Scientist: The target is an SMI1/KNR4 family protein from Paenibacillus: MDTIQFKVEYSEDQDAQVLGIYINGENLVELIRRYENQFDPSIAGGYEGLNIKFLNNIKEHFTGKLNEDDLFYYEGKTLIMGCNCGEPGCWPILIKVIEEDEVIVWNEFEQPHRNEESASGHWDYSKFKPLRFNRKQYEEQLKIICEKLKEDDNST

The starting design is a 93-residue minibinder: MSNKNFSEEERKEMKEELKELLEEYEKAPDDPDVRKEAVFKLTILGLKNLSGKERKELYDEFYDIAAKEGITDLDEIAKYLTKFLIKKIIEKL

Where do they meet?

Colleague: Mostly on target loops. Binder helix 2 lies against target Asp15, Phe54 and Glu87. Helix 3 runs from target Glu68 and Leu71 to His113, and helix 4 covers target Cys85, Cys90 and Trp91. All structures and binding outcomes here are computer predictions, not measurements.

Scientist: What happens with p.Thr43Lys, p.Arg55Lys and p.Ala67Arg in the binder?

Colleague: This candidate is predicted to weaken binding greatly relative to the parent, meaning the best design so far. In the parent, Thr43 rests on target Phe54, Arg55 hydrogen-bonds to the target's Asp70 backbone, and Ala67 grazes target Glu117. The candidate has no reliable bound structure, so its contacts are unknown.

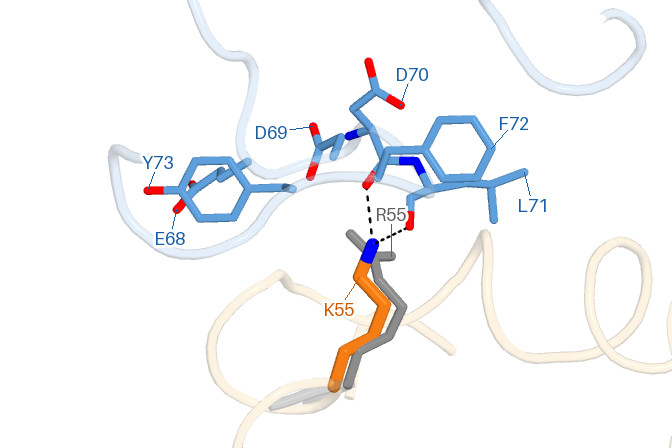
Binder p.Arg55Lys near target Asp70 and Leu71, with the old side chain gray, the new one orange and target residues blue. Only one of the repeated predictions is pictured each time, with dashes for its possible hydrogen bonds; the text follows the consensus of the predictions, so the two can differ.

Scientist: And p.Val39Tyr, p.Gly52Asp and p.Asp60Ser?

Colleague: They are expected to reduce affinity sharply, and the binder's placement becomes uncertain. The parent's Val39 fits against target Gly86 and Glu87, while its Gly52 bonds backbone to backbone with target Glu68. Tyrosine may crowd the first site and aspartate repel the second, but neither edit is isolated.

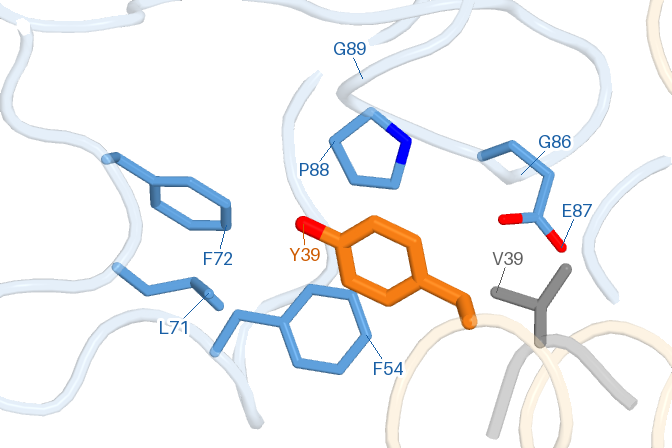
Binder p.Val39Tyr beside target Gly86 and Glu87.

Scientist: What about p.Thr43Lys alone?

Colleague: Predicted binding is about the same, so the parent stays. Lysine keeps the contact with target Phe54, reaches Leu71 and bonds to the Gly86 backbone. Alone, then, it does not account for the earlier loss.

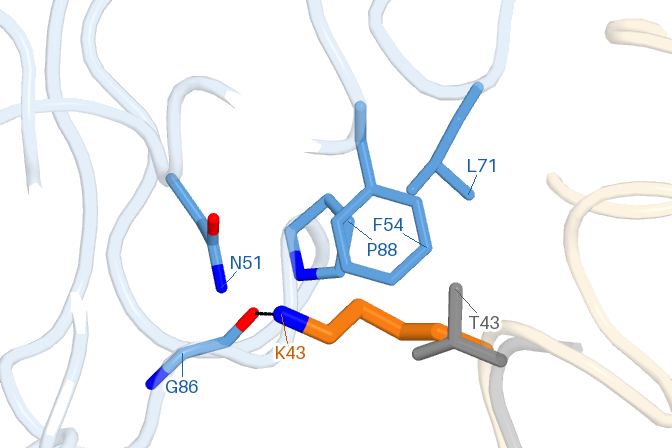
Binder p.Thr43Lys with target Phe54, Leu71 and Gly86.

Scientist: How do p.Arg55Phe, p.Tyr63Met and p.Ile90Leu fare?

Colleague: The combination is predicted to impair binding severely, leaving no trustworthy complex. The new side chains cannot reproduce the hydrogen bonds from binder Arg55 and Tyr63 to the target backbone, which may contribute. Binder Ile90 has no lasting target contact to lose.

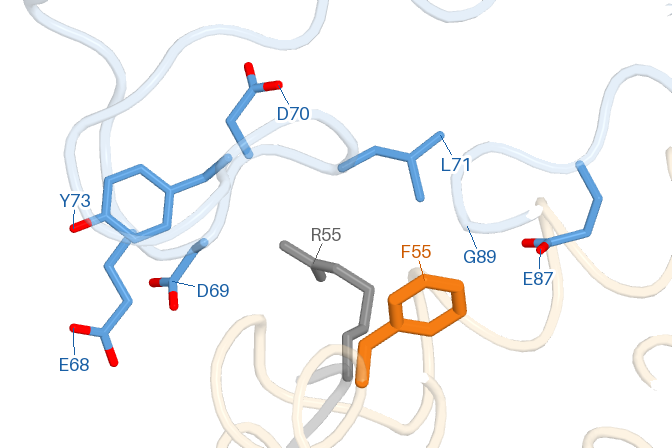
Binder p.Arg55Phe, overlaid on the parent's pose, near target Asp70 and Leu71.

Scientist: What do p.Lys36Gly, p.Val39Ser and p.Lys48Thr do?

Colleague: They are predicted to weaken binding. Glycine gives up the packing on target Gln14 and Asp15, and binder Asp33 now lies near that Asp15, a possible repulsion. Serine bonds to the target's Gly86 backbone and threonine meets its Leu71, but binder Leu47 leaves target Glu87.

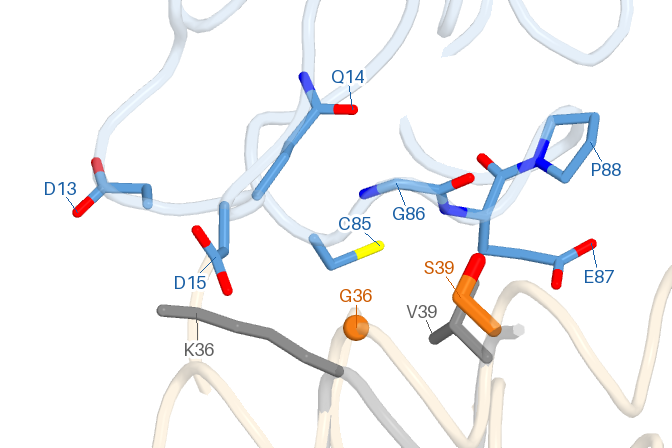
Binder p.Val39Ser and p.Lys36Gly with target Gln14, Asp15 and Gly86.

Scientist: And p.Leu47Val, p.Arg55Tyr and p.Ala78Tyr?

Colleague: This set is expected to reduce affinity greatly, with no dependable docking. In the parent, these positions touch target Glu87, Leu71 and Cys85, respectively. Shortening the leucine, removing the arginine or crowding the alanine's site could each be responsible.

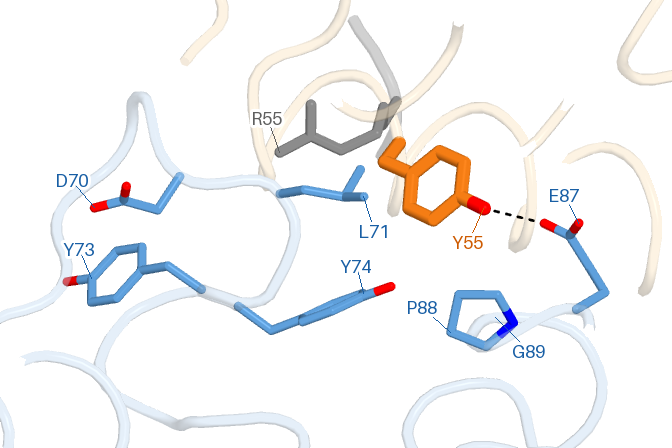
Binder p.Arg55Tyr near target Asp70, Leu71 and Tyr73.

Scientist: What about p.Lys36Tyr, p.Lys48Phe and p.Leu85His?

Colleague: Together they are predicted to impair binding. Phenylalanine settles against target Phe54 and Leu71, and histidine bonds to target Glu87. However, the new tyrosine only skims target Gln14 and Asp15, and binder Tyr63 loses its bond to target Gly89. Losing a positive charge beside the acidic loop may outweigh the added packing.

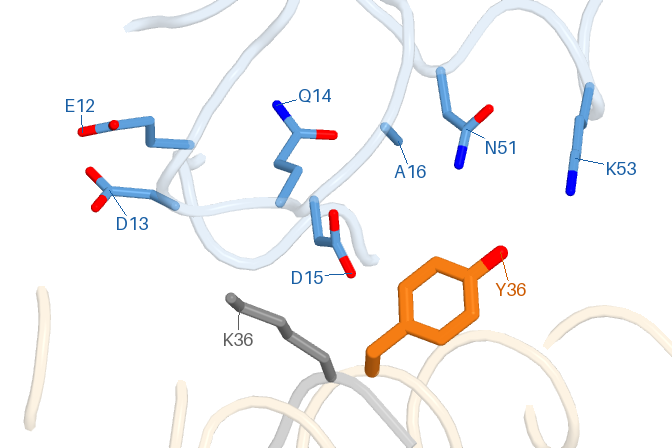
Binder p.Lys36Tyr beside target Gln14, Asp15 and Ala16.

Scientist: How about p.Arg55Lys, p.Ile77Leu and p.Leu85Lys?

Colleague: These are predicted to weaken binding drastically, and no credible complex emerges. The parent's Ile77 and Leu85 lie against target Trp91 and Glu87. Lysine keeps the charge of binder Arg55 but lacks its broad hydrogen-bonding head, one possible cause among the three edits.

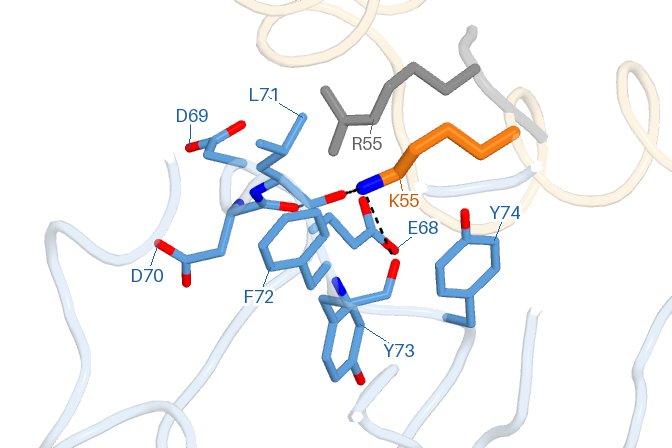
Binder p.Arg55Lys with target residues Glu68 through Tyr74.

Scientist: What does p.Lys53Thr do?

Colleague: It is predicted to improve binding, and this candidate becomes the parent. On helix 3, the lysine has no stable target contact, whereas threonine brushes target Glu68. Binder Tyr63 gains a bond to the target's Cys90 backbone, and binder Thr72 meets target Ser118. The local contact explains little, so the effect may be indirect.

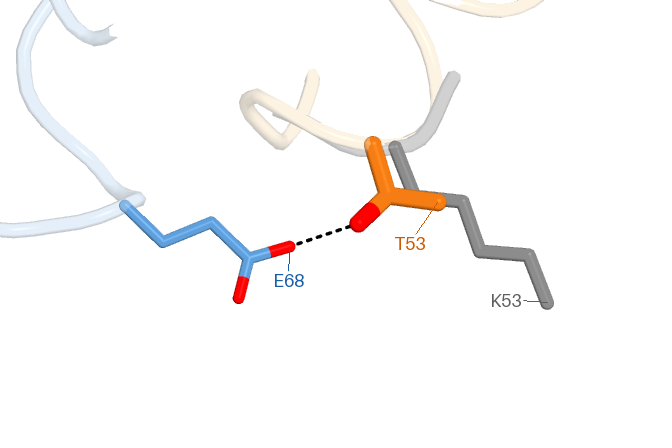
Binder p.Lys53Thr near target Glu68.

Scientist: And next door, p.Gly52Ser?

Colleague: That is expected to reduce affinity. Serine retains the backbone bond to target Glu68 and adds packing there and on Tyr73, but contacts elsewhere with target Leu71, Gly89 and Ser118 disappear. Even a small side chain may shift the binder at such a close approach.

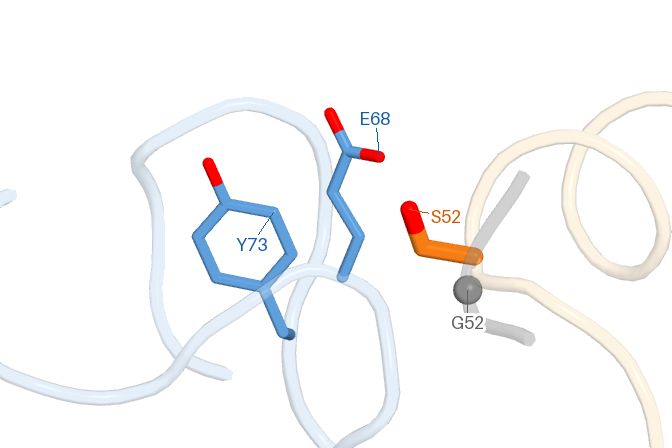
Binder p.Gly52Ser with target Glu68 and Tyr73.

Scientist: What about p.Lys36Arg?

Colleague: Expected affinity is essentially unchanged, and the edit is not kept. Lysine lies against target Asp13 and Asp15, while arginine stays on Asp15 and bonds to the Glu12 and Asp13 backbones. Lost contacts with target Leu71 and Ser118 may offset that.

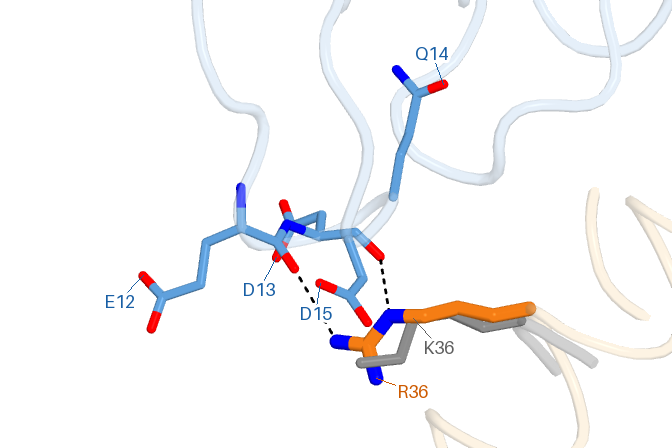
Binder p.Lys36Arg beside target Glu12, Asp13 and Asp15.

Scientist: And p.Thr53Lys, p.Arg55Asn and p.Tyr59Phe?

Colleague: They are predicted to impair binding heavily, with no reliable placement. Besides undoing the threonine edit, they remove the binder Tyr59 hydroxyl that bonds to target Glu87, and asparagine is probably too short to replace arginine at target Asp70 and Leu71. Their separate costs are unknown.

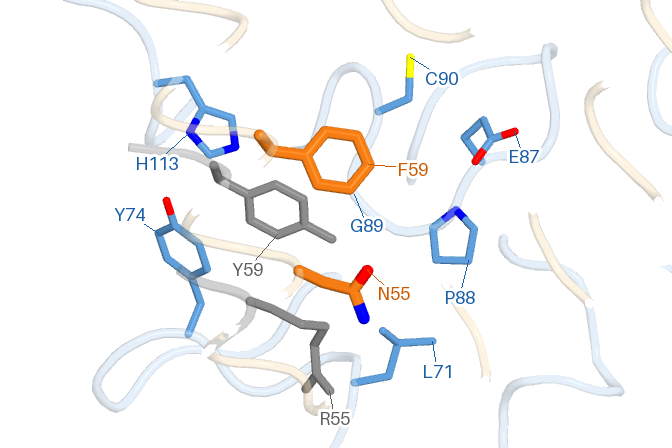
Binder p.Tyr59Phe and p.Arg55Asn with target Leu71, Tyr74 and Glu87.

Scientist: What happens with p.Lys36Arg, p.Thr43Ile and p.Tyr63Phe?

Colleague: This candidate is expected to enhance affinity, and all three edits carry forward. Arginine again bonds to the target's Glu12 and Asp13 backbones. Isoleucine keeps target Phe54 and trades Leu71 for Glu87. Phenylalanine gives up the bonds to target Gly89 and Cys90 but nestles against Trp91 and His113. Binder Arg55 also gains a bond to target Tyr73. Better nonpolar packing is plausible, though no single edit can take the credit.

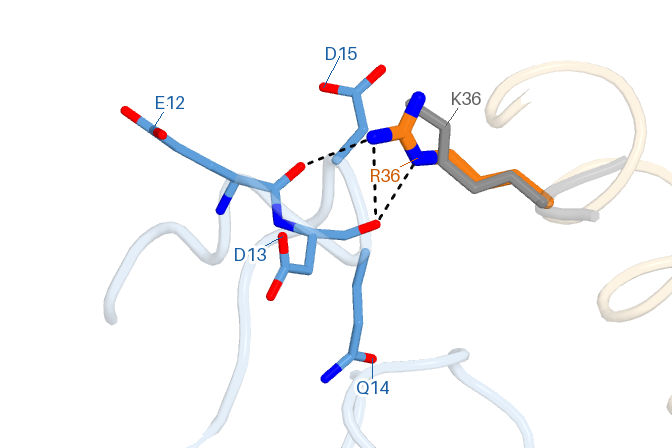
Binder p.Lys36Arg with target residues Glu12 through Asp15.

Scientist: How does p.Ala67Asp fare?

Colleague: It is predicted to leave binding about level, so alanine stays. Alanine simply touches target Glu117, whereas aspartate forms a salt bridge with target Arg114 and hydrogen bonds to Asn115 and Ser118. The cost of stripping water from a charge near another acid may cancel those gains.

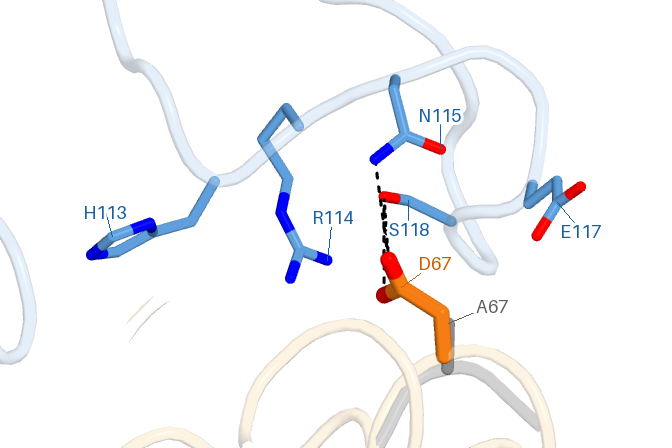
Binder p.Ala67Asp among target Arg114, Asn115, Glu117 and Ser118.

Scientist: And p.Thr72Ala?

Colleague: It is predicted to weaken binding. This loop threonine only grazes the target's Ile43 and Ala119, and alanine sits more firmly on the latter. The contacts do not explain the loss.

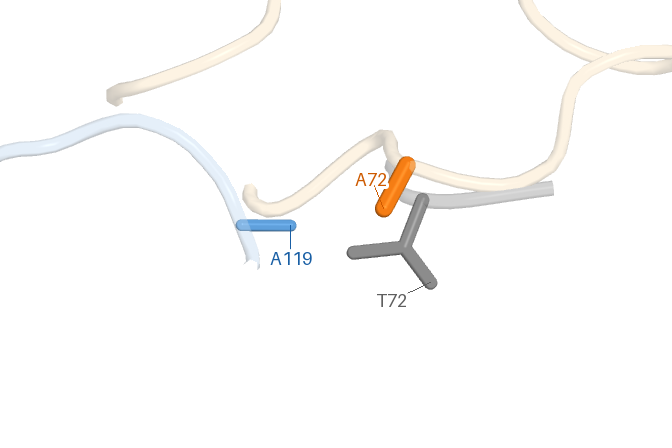
Binder p.Thr72Ala beside target Ala119.

Scientist: What about p.Arg36Lys?

Colleague: The reversal is expected to reduce affinity. Lysine contacts target Gln14 and Asp15 but lacks the bonds to the Glu12 and Asp13 backbones. Arginine thus appears to help in this parent, although it is neutral in the earlier one, suggesting that its value depends on the accompanying edits.

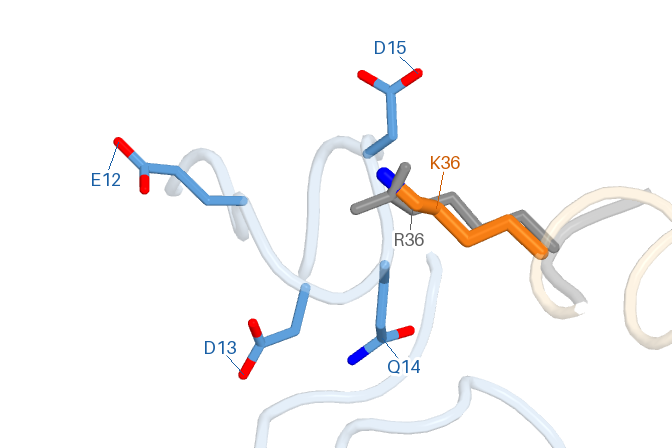
Binder p.Arg36Lys near target Glu12, Asp13, Gln14 and Asp15.

Scientist: What does p.Arg55Phe do alone?

Colleague: It is predicted to impair binding severely. Arginine bonds to the backbones of target Asp70, Leu71 and Tyr73, while phenylalanine merely leans on Phe72. Contacts with target Glu12, Glu68 and Glu87 are lost elsewhere too. This suggests that binder Arg55 anchors the interface, consistent with the large predicted loss in every candidate that replaces it.

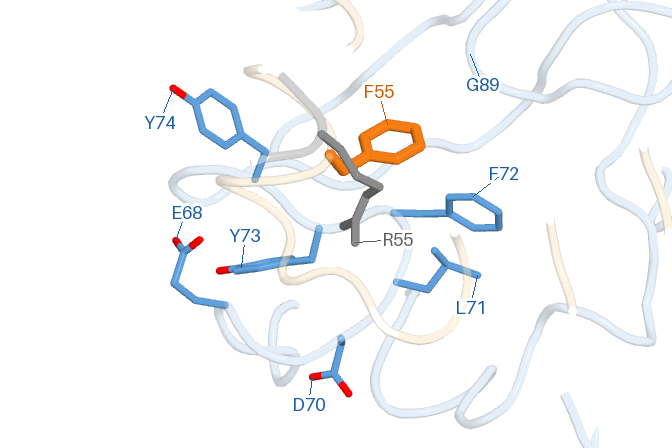
Binder p.Arg55Phe with target Asp70, Leu71, Phe72 and Tyr73.

Scientist: And p.Leu47Ile?

Colleague: That edit is predicted to weaken binding. The side chain switches from target Glu87 to Leu71, and binder Leu85 picks up a contact with target Glu87. The two side chains are equal in size, so the position of the branch probably matters.

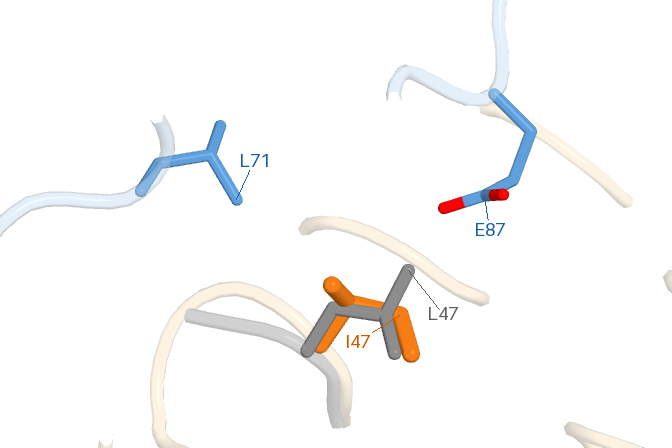
Binder p.Leu47Ile with target Leu71 and Glu87.

Scientist: Which design is best overall?

Colleague: The one carrying p.Lys36Arg, p.Thr43Ile, p.Lys53Thr and p.Tyr63Phe. Together they are predicted to strengthen binding greatly over the start, with a confidently modelled interface. Its sequence is: MSNKNFSEEERKEMKEELKELLEEYEKAPDDPDVRREAVFKLIILGLKNLSGTERKELYDEFFDIAAKEGITDLDEIAKYLTKFLIKKIIEKL

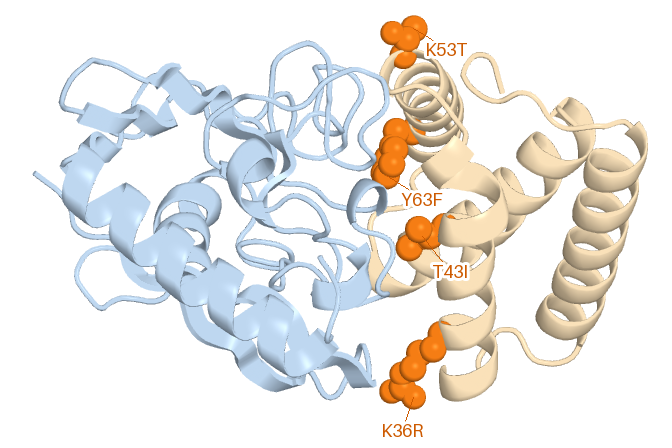
The whole final complex, with the target pale blue, the binder pale orange and side chains that differ from the start as orange spheres.

Scientist: So what does this target want from a binder?

Colleague: The predictions favor hydrogen bonds to the backbone of its acidic loops, above all from binder Arg55 to target Asp70, Leu71 and Tyr73. In the final setting, they also favor binder Arg36 at target Glu12 and Asp13. Near target Glu68, they prefer the binder's tiny Gly52 followed by Thr53.

Around these, the favored design uses nonpolar and aromatic packing: binder Phe40 and Ile43 on target Phe54, binder Val39 and Leu47 on target Glu87, and binder Phe63 on target Trp91 and His113. Binder Tyr59 also bonds to target Glu87, though its contribution is not isolated, and binder Thr72 is preferred to alanine for unclear reasons.

The predictions argue against replacing the binder's Arg55, enlarging its Gly52 or changing the branching of its Leu47. They also caution against chasing extra contacts, since even a new salt bridge can leave expected affinity unchanged.